The binder, a nanobody, covered a surface of the ubiquitin-like modifier HUB1 from Saccharomycetales that ran from a strand and the nearby amino terminus, through an acidic loop, to a partly hydrophobic helix and the residues just beyond it. All structures and changes in binding described here were predicted by computation, and none was measured.

Target sequence: MIEVLVNDRLGKKIRVKCLEDDTVGDFKKVLSVQLGMQPSKIVLQKGGSVLKDHITLYDYEVHDNTNLELYYS

Starting nanobody sequence: EVQLVESGGGVVQPGGSLRLSCAASGFTLSDYYLYWYRQAAGIERELIAAILLYGRIGYVDSVKGRFTISRDNSENTMYLQMNSLRAEDTGLYYCATLDRRRRGDRTSYWGQGTLVTVSS

Predicted structure:
């Protein structure tokens, strides 16, 4: 179990508990229900690159306390 | 054979309650992320509630405070208790799961849906 830091463009910070083996798409579902919105309404980036839904957090080198950027679409 | 079977849908008046069930066979629900979705006519299927890791539960804002998701592992069944129903809750309700135990095999399982109609 890891905890990922998600930062939006308004300065809001969200801590999300997840597994490294989660895909980005599954992570978006976790994040979206914590936000109360649909996963289709959010986009995640790491280092300026948009994360693709079918790739795992582990494969993007997302680990405990990694920061991701949240954008609303 | 893996199956999810929803039940408990029906016709209710605004303000009424329904309890939906999602019975699983061929796999054990406790190993999965568990979701309820719904789809109204002319609208994309939307996520409404989830049971996540370590029993964490989340809801979208449109149902928060009115719907309660739960799971009974001894019956291998997930539930959605729907209270204070509104006309906009009308739609086809699906349960869905994702197998979290297998890294390369991330099969989503879906039920056939159960219809909920909220009308006077």
């Amino acid at each position: 179990m890891i905890e990922v830091l998600v930062n939006d463009r308004l300065g809001k910070k969200i801590r999300v508990k997840c597994l490294e083996d989660d895909t980005v798409g599954d992570f978006k579902k976790v994040l979206s229900v914590q936000l109360g919105m649909q996963p289709s309404k959010i986009v995640l980036q790491k280092g300026g690159s948009v994360l693709k839904d079918h790739i795992t957090l582990y494969d993007y080198e997302v680990h405990d306390n990694t920061n991701l950027e949240l954008y609303y679409s | 054979e893996v199956q999810l079977v929803e039940s408990g849908g029906g016709v209710v008046q605004p303000g009424g309650s329904l309890r939906l069930s999602c019975a699983a066979s061929g796999f054990t629900l406790s190993d999965y992320y568990l979701y309820w979705y719904r789809q109204a006519a002319g609208i994309e299927r939307e996520l409404i509630a989830a049971i996540l890791l370590y029993g964490r539960i989340g809801y979208v804002d449109s149902v928060k405070g009115r719907f309660t998701i739960s799971r009974d592992n001894s019956e291998n069944t997930m539930y959605l208790q729907m209270n204070s129903l509104r006309a906009e809750d009308t739609g086809l309700y699906y349960c869905a799961t994702l197998d979290r135990r297998r890294r390369g095999d991330r099969t989503s399982y879906w039920g056939q849906g159960t219809l909920v109609t909220v009308s006077s």

Residues are numbered sequentially along each chain, without an antibody numbering scheme. Each design was compared with its parent sequence, the best one up to that point.

## Design 1: R56->W

The CDR2 substitution R56->W was predicted to be harmless. Arginine had formed a hydrogen bond with target Q34, whereas tryptophan lay against target K17. One contact may have compensated for the other, and with no clear gain the parent sequence was retained.

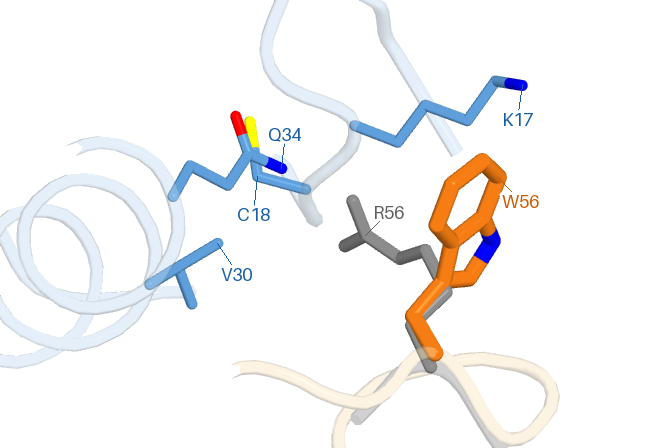
R56->W near target K17, C18, V30 and Q34, with the old side chain gray, the new one orange and target residues blue. Each close-up shows one of several predicted models, with close polar atoms joined by dashes; the text goes by what most predictions agree on, which may be fewer bonds.

## Design 2: Y33->W, L52->W and L53->A

Combining Y33->W in CDR1 with L52->W and L53->A in CDR2 greatly reduced predicted binding. In the parent sequence, Y33 hydrogen-bonded to target D22, L52 rested on target V30, and L53 covered target C18 and L19. The variant could not be placed reliably on HUB1, and no single substitution could be blamed.

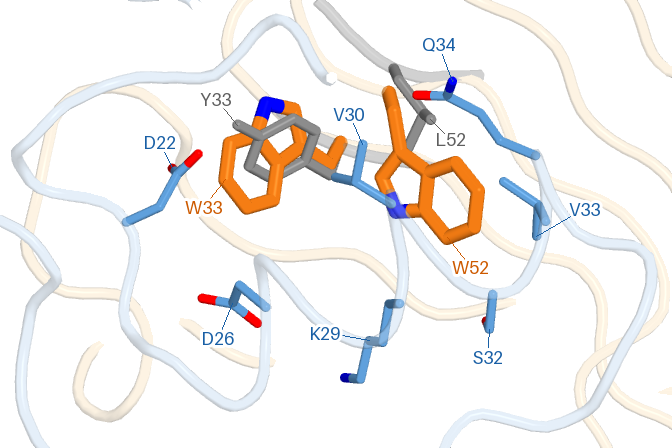
L52->W and Y33->W overlaid on the parent's pose, near target D22, D26, K29, V30 and V33.

## Design 3: Y33->A, G58->S and R100->I

Together, Y33->A, G58->S and R100->I, one in each CDR, were predicted to be very harmful. G58 had only grazed target V33, and R100 target L19 and D22. Alanine could not supply the tyrosine's hydrogen bond to target D22, a plausible cost, but the modelled arrangement was too uncertain to confirm it.

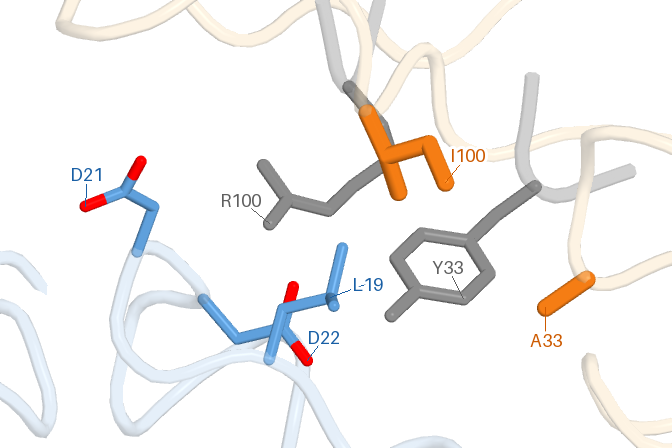
R100->I and Y33->A beside target L19, D21 and D22.

## Design 4: R56->Y, G58->N and R100->K

With R56->Y and G58->N in CDR2 and R100->K in CDR3, predicted binding was sharply reduced. These replaced the arginine bonded to target Q34 and two residues in marginal contact. No dependable model of the complex emerged, leaving the cause unresolved.

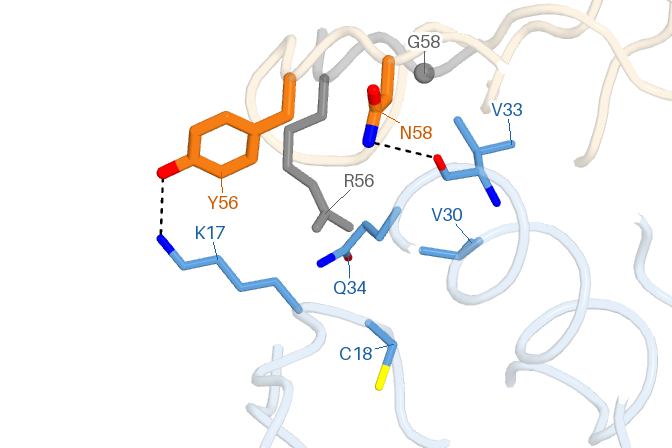
R56->Y and G58->N with target K17, C18, V30, V33 and Q34.

## Design 5: L52->K

On its own, L52->K in CDR2 was predicted to be very harmful. Leucine had sat against V30 on the target helix, while the lysine variant had no well-defined binding position. Burying a charge on this nonpolar patch was probably costly.

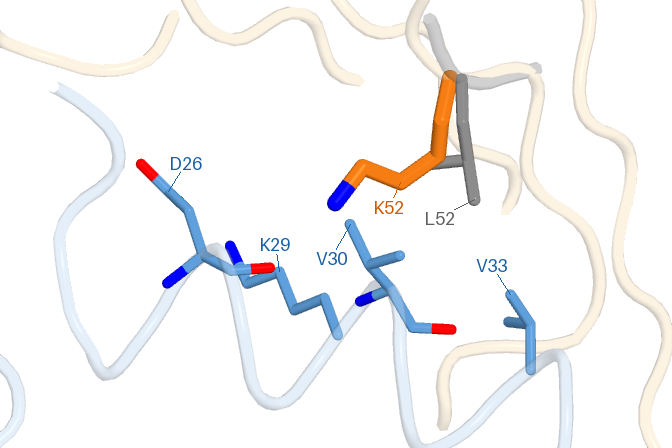
L52->K overlaid on the parent's pose, near target D26, K29, V30 and V33.

## Design 6: L53->K

One position further along, L53->K left predicted binding essentially unchanged and was not kept. Leucine's contacts with target C18 and L19 disappeared, and lysine found no lasting partner. A new salt bridge between binder R100 and target D21 may have offset the loss.

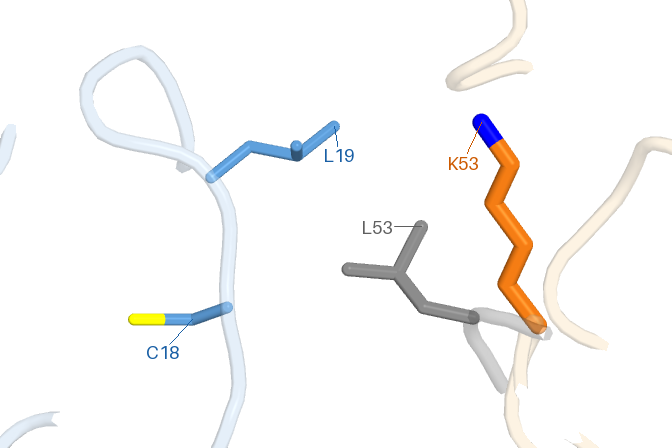
L53->K beside target C18 and L19.

## Design 7: Y54->E

The CDR2 substitution Y54->E greatly improved predicted binding and entered the parent sequence. Tyrosine had leaned on target M1; glutamate kept that contact, lay along target K17 and formed a salt bridge with it. Binder L53 also gained contact with target M1 and K17, and framework L47 with target K29, although binder R56 lost its bond to target Q34. The charge pair probably anchored the loop against the target strand.

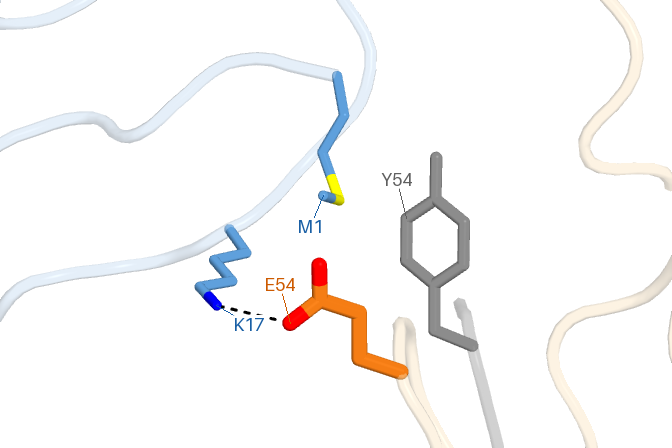
Y54->E with target M1 and K17.

## Design 8: L53->V

In the new parent sequence, L53->V was predicted to be very harmful. Leucine had spanned target M1, K17, C18 and L19, but the shorter valine reached only M1 and K17. Lysine had also given up C18 and L19 without penalty, so the cost may have depended on the neighbouring binder E54, or on the absence of a compensating salt bridge.

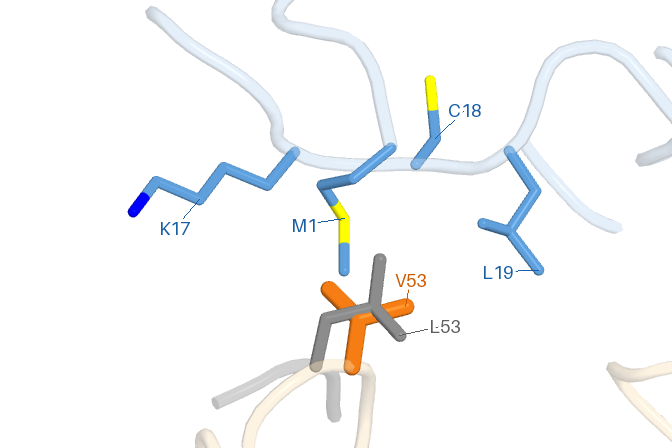
L53->V alongside target M1, K17, C18 and L19.

## Design 9: L98->H

Predicted binding was reduced by L98->H in CDR3. Like leucine, histidine rested against target D26, and it added a hydrogen bond to that residue, while binder E54 lost its packing against target K17. A polar group must shed water to enter an interface, and the new bond may not have repaid that cost.

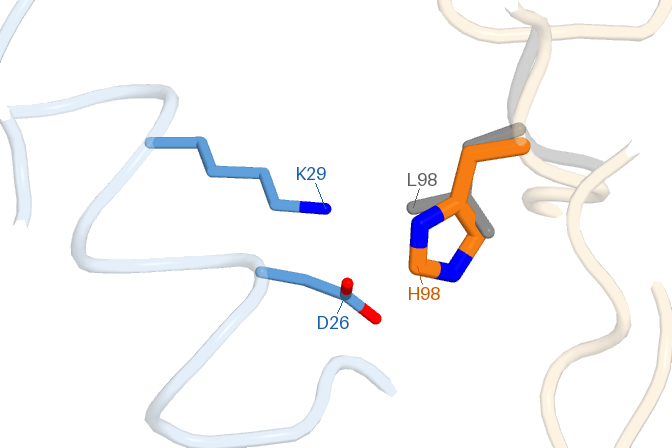
L98->H near target D26 and K29.

## Design 10: Y33->H

In CDR1, Y33->H strongly reduced predicted binding. Tyrosine had touched target V30 and hydrogen-bonded to target D22, whereas histidine kept only the V30 contact. Binder L53 also parted from target K17 and C18, and binder E54 from target M1, though R56 regained its bond to target Q34. The smaller ring was apparently too short to link the helix to the acidic loop.

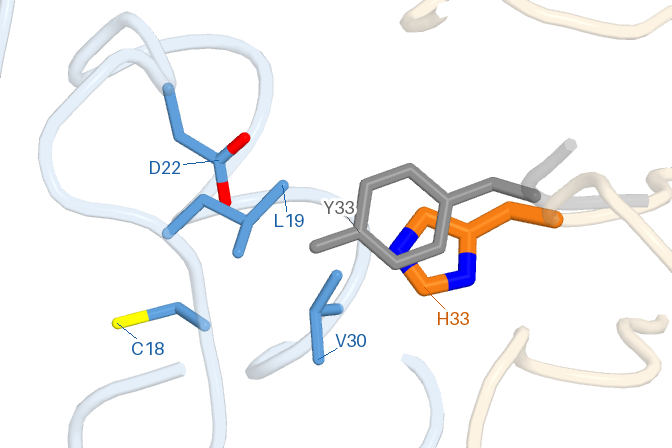
Y33->H among target C18, L19, D22 and V30.

## Design 11: R100->I

Made alone, the CDR3 substitution R100->I was predicted to be helpful and was carried forward with E54. Where arginine had merely brushed target L19, isoleucine settled against it, presumably a better match for a nonpolar side chain. Binder Y37 gained a hydrogen bond to target K29, and binder R103 a contact with target D21. The same substitution had been part of design 3, showing how a combination can conceal a useful member.

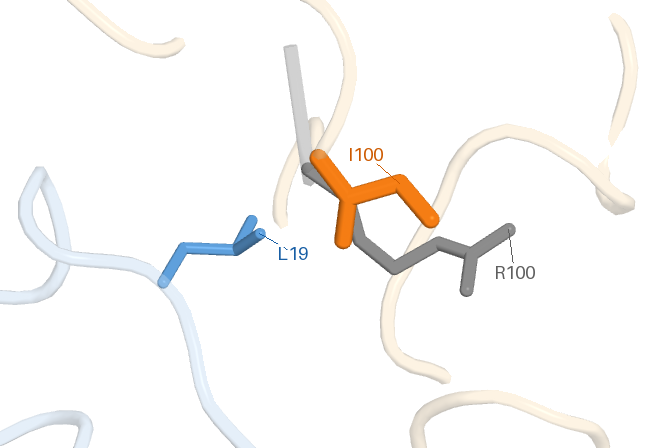
R100->I next to target L19.

## Design 12: E54->D

The substitution E54->D in CDR2 was predicted to be very harmful. Aspartate still touched target K17 but lost both the salt bridge and the contact with target M1. Binder L53 also left target C18, and binder Y37 lost its bond to target K29. Since the charge was the same, the extra methylene of glutamate seemed to provide necessary reach.

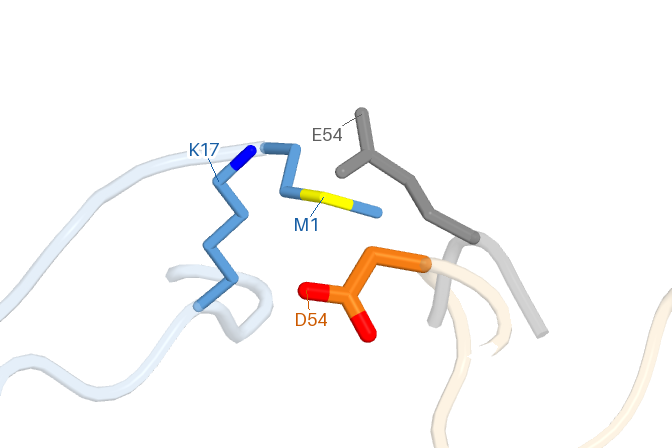
E54->D with target M1 and K17.

## Design 13: G104->Y

Predicted binding was about unchanged after G104->Y in CDR3, and glycine was retained. It had made only glancing contact with target D21, and tyrosine made no persistent contact at all. The ring was probably accommodated outside the interface.

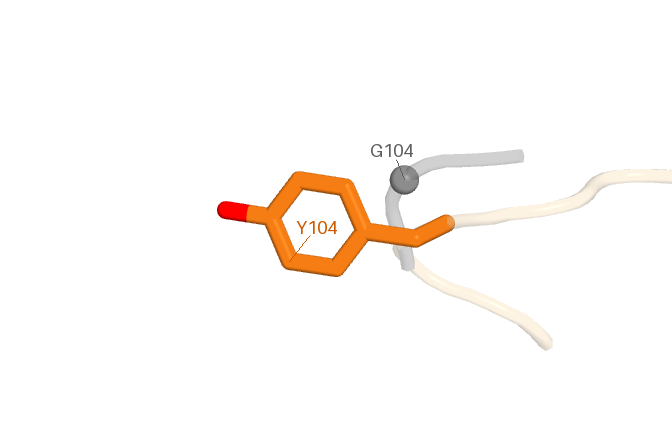
G104->Y, with no target residue near enough to be drawn.

## Design 14: R106->N

Further along CDR3, R106->N greatly reduced predicted binding. Both residues hydrogen-bonded to the backbone of target D21, but only arginine formed a salt bridge with target D22. The bond from binder Y37 to target K29 also disappeared. The comparison suggested that the acidic loop favored a long, positive side chain here, beyond a simple hydrogen-bond donor.

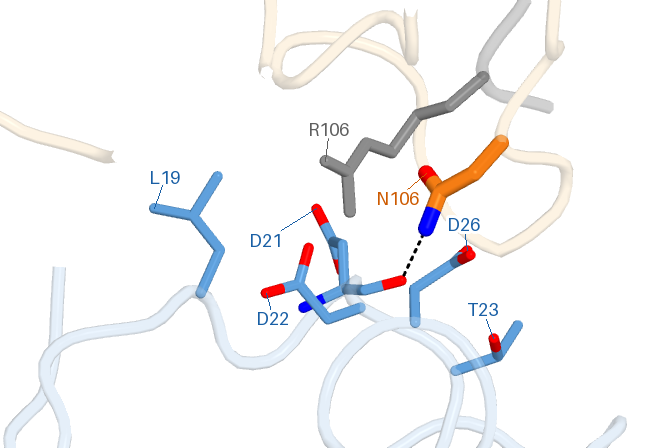
R106->N near target L19, D21, D22, T23 and D26.

## Design 15: Y59->E

At the end of CDR2, Y59->E was predicted to be harmful. Either residue only skimmed target V33 and G36, so the direct contacts did not explain the result. The one interaction lost lay elsewhere, between binder Y37 and target K29.

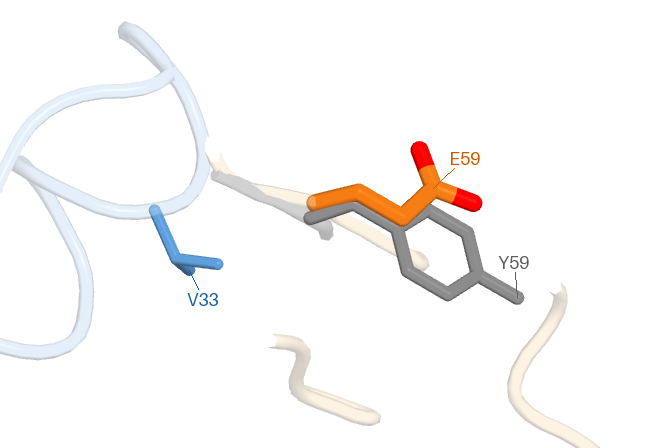
Y59->E beside target V33.

## Design 16: L98->N

The CDR3 substitution L98->N reduced predicted binding. Leucine's packing against target D26 gave way to faint contact with target D26 and K29, and binder E54 again lost its packing against target K17. Taken with the histidine variant, this suggested a preference for nonpolar bulk at position 98, despite the charged surroundings.

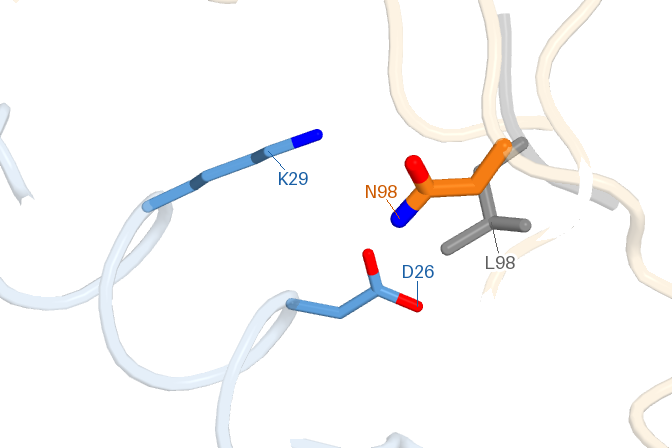
L98->N near target D26 and K29.

## Design 17: G55->D

In CDR2, G55->D was predicted to be harmless but was not adopted. Neither residue engaged the target consistently. Binder Y37 lost its bond to target K29, and binder R103 its contact with target D21, implying that neither interaction contributed much.

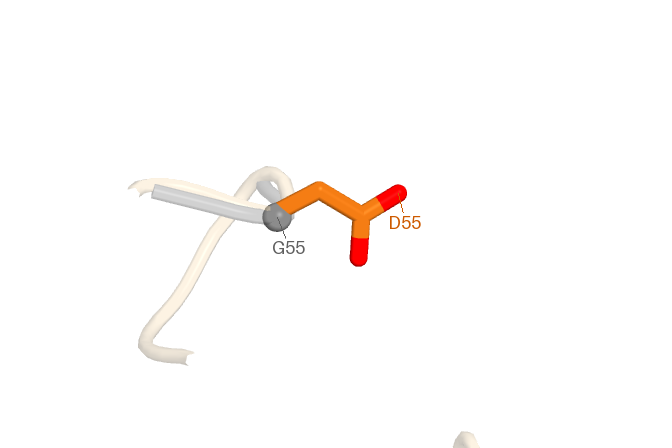
G55->D, with no target residue within drawing distance.

## Design 18: R56->L, G58->S and D99->S

Combining R56->L and G58->S in CDR2 with D99->S in CDR3 improved predicted binding, and all three were kept. In this parent sequence R56 hydrogen-bonded to target Q34; leucine lay against that residue instead. S58 fitted against target V33 and Q34, where glycine had scarcely reached V33. Position 99 had no stable target contact before or after, and binder Y37 lost its bond to target K29. Closer packing along the helix was a plausible explanation, although no substitution was tested alone.

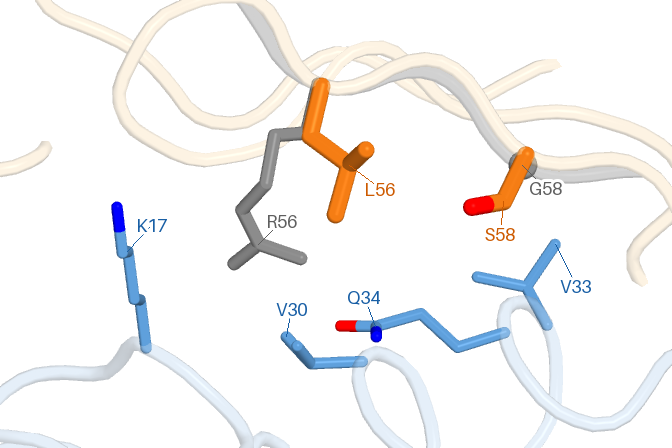
R56->L and G58->S with target K17, V30, V33 and Q34.

## What the predictions favored

Design 18 ranked highest in the series, with predicted binding greatly improved over the start. It carried Y54->E, R56->L, G58->S, D99->S and R100->I.

Final nanobody sequence: EVQLVESGGGVVQPGGSLRLSCAASGFTLSDYYLYWYRQAAGIERELIAAILLEGLISYVDSVKGRFTISRDNSENTMYLQMNSLRAEDTGLYYCATLSIRRRGDRTSYWGQGTLVTVSS

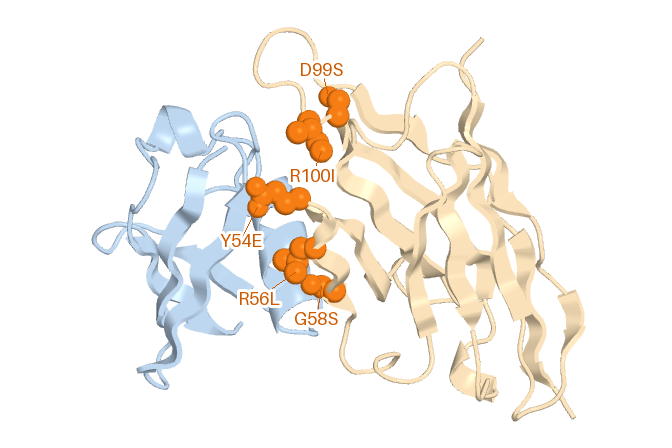
The whole final complex, with the target pale blue, the binder pale orange and side chains that differ from the start as orange spheres.

The predictions favored a nonpolar centre flanked by charges of sufficient reach. Along the target strand, this meant glutamate at binder position 54, paired with target K17, and leucine beside it at 53. At the acidic loop, it meant binder Y33 and R106 both engaging target D22, with isoleucine at 100 against target L19. Over the helix, it meant leucines at binder positions 52 and 98, while L56 and S58 were supported only as a group with S99. Binder L47, V60 and D61 covered the helix and the residues beyond it but were never varied.

The changes to avoid, by the same predictions, were shorter side chains at binder positions 33, 54 and 106, valine at 53 next to E54, lysine at 52, glutamate at 59 and polar residues at 98. Positions 55 and 104 tolerated the substitutions tried, but offered no predicted gain.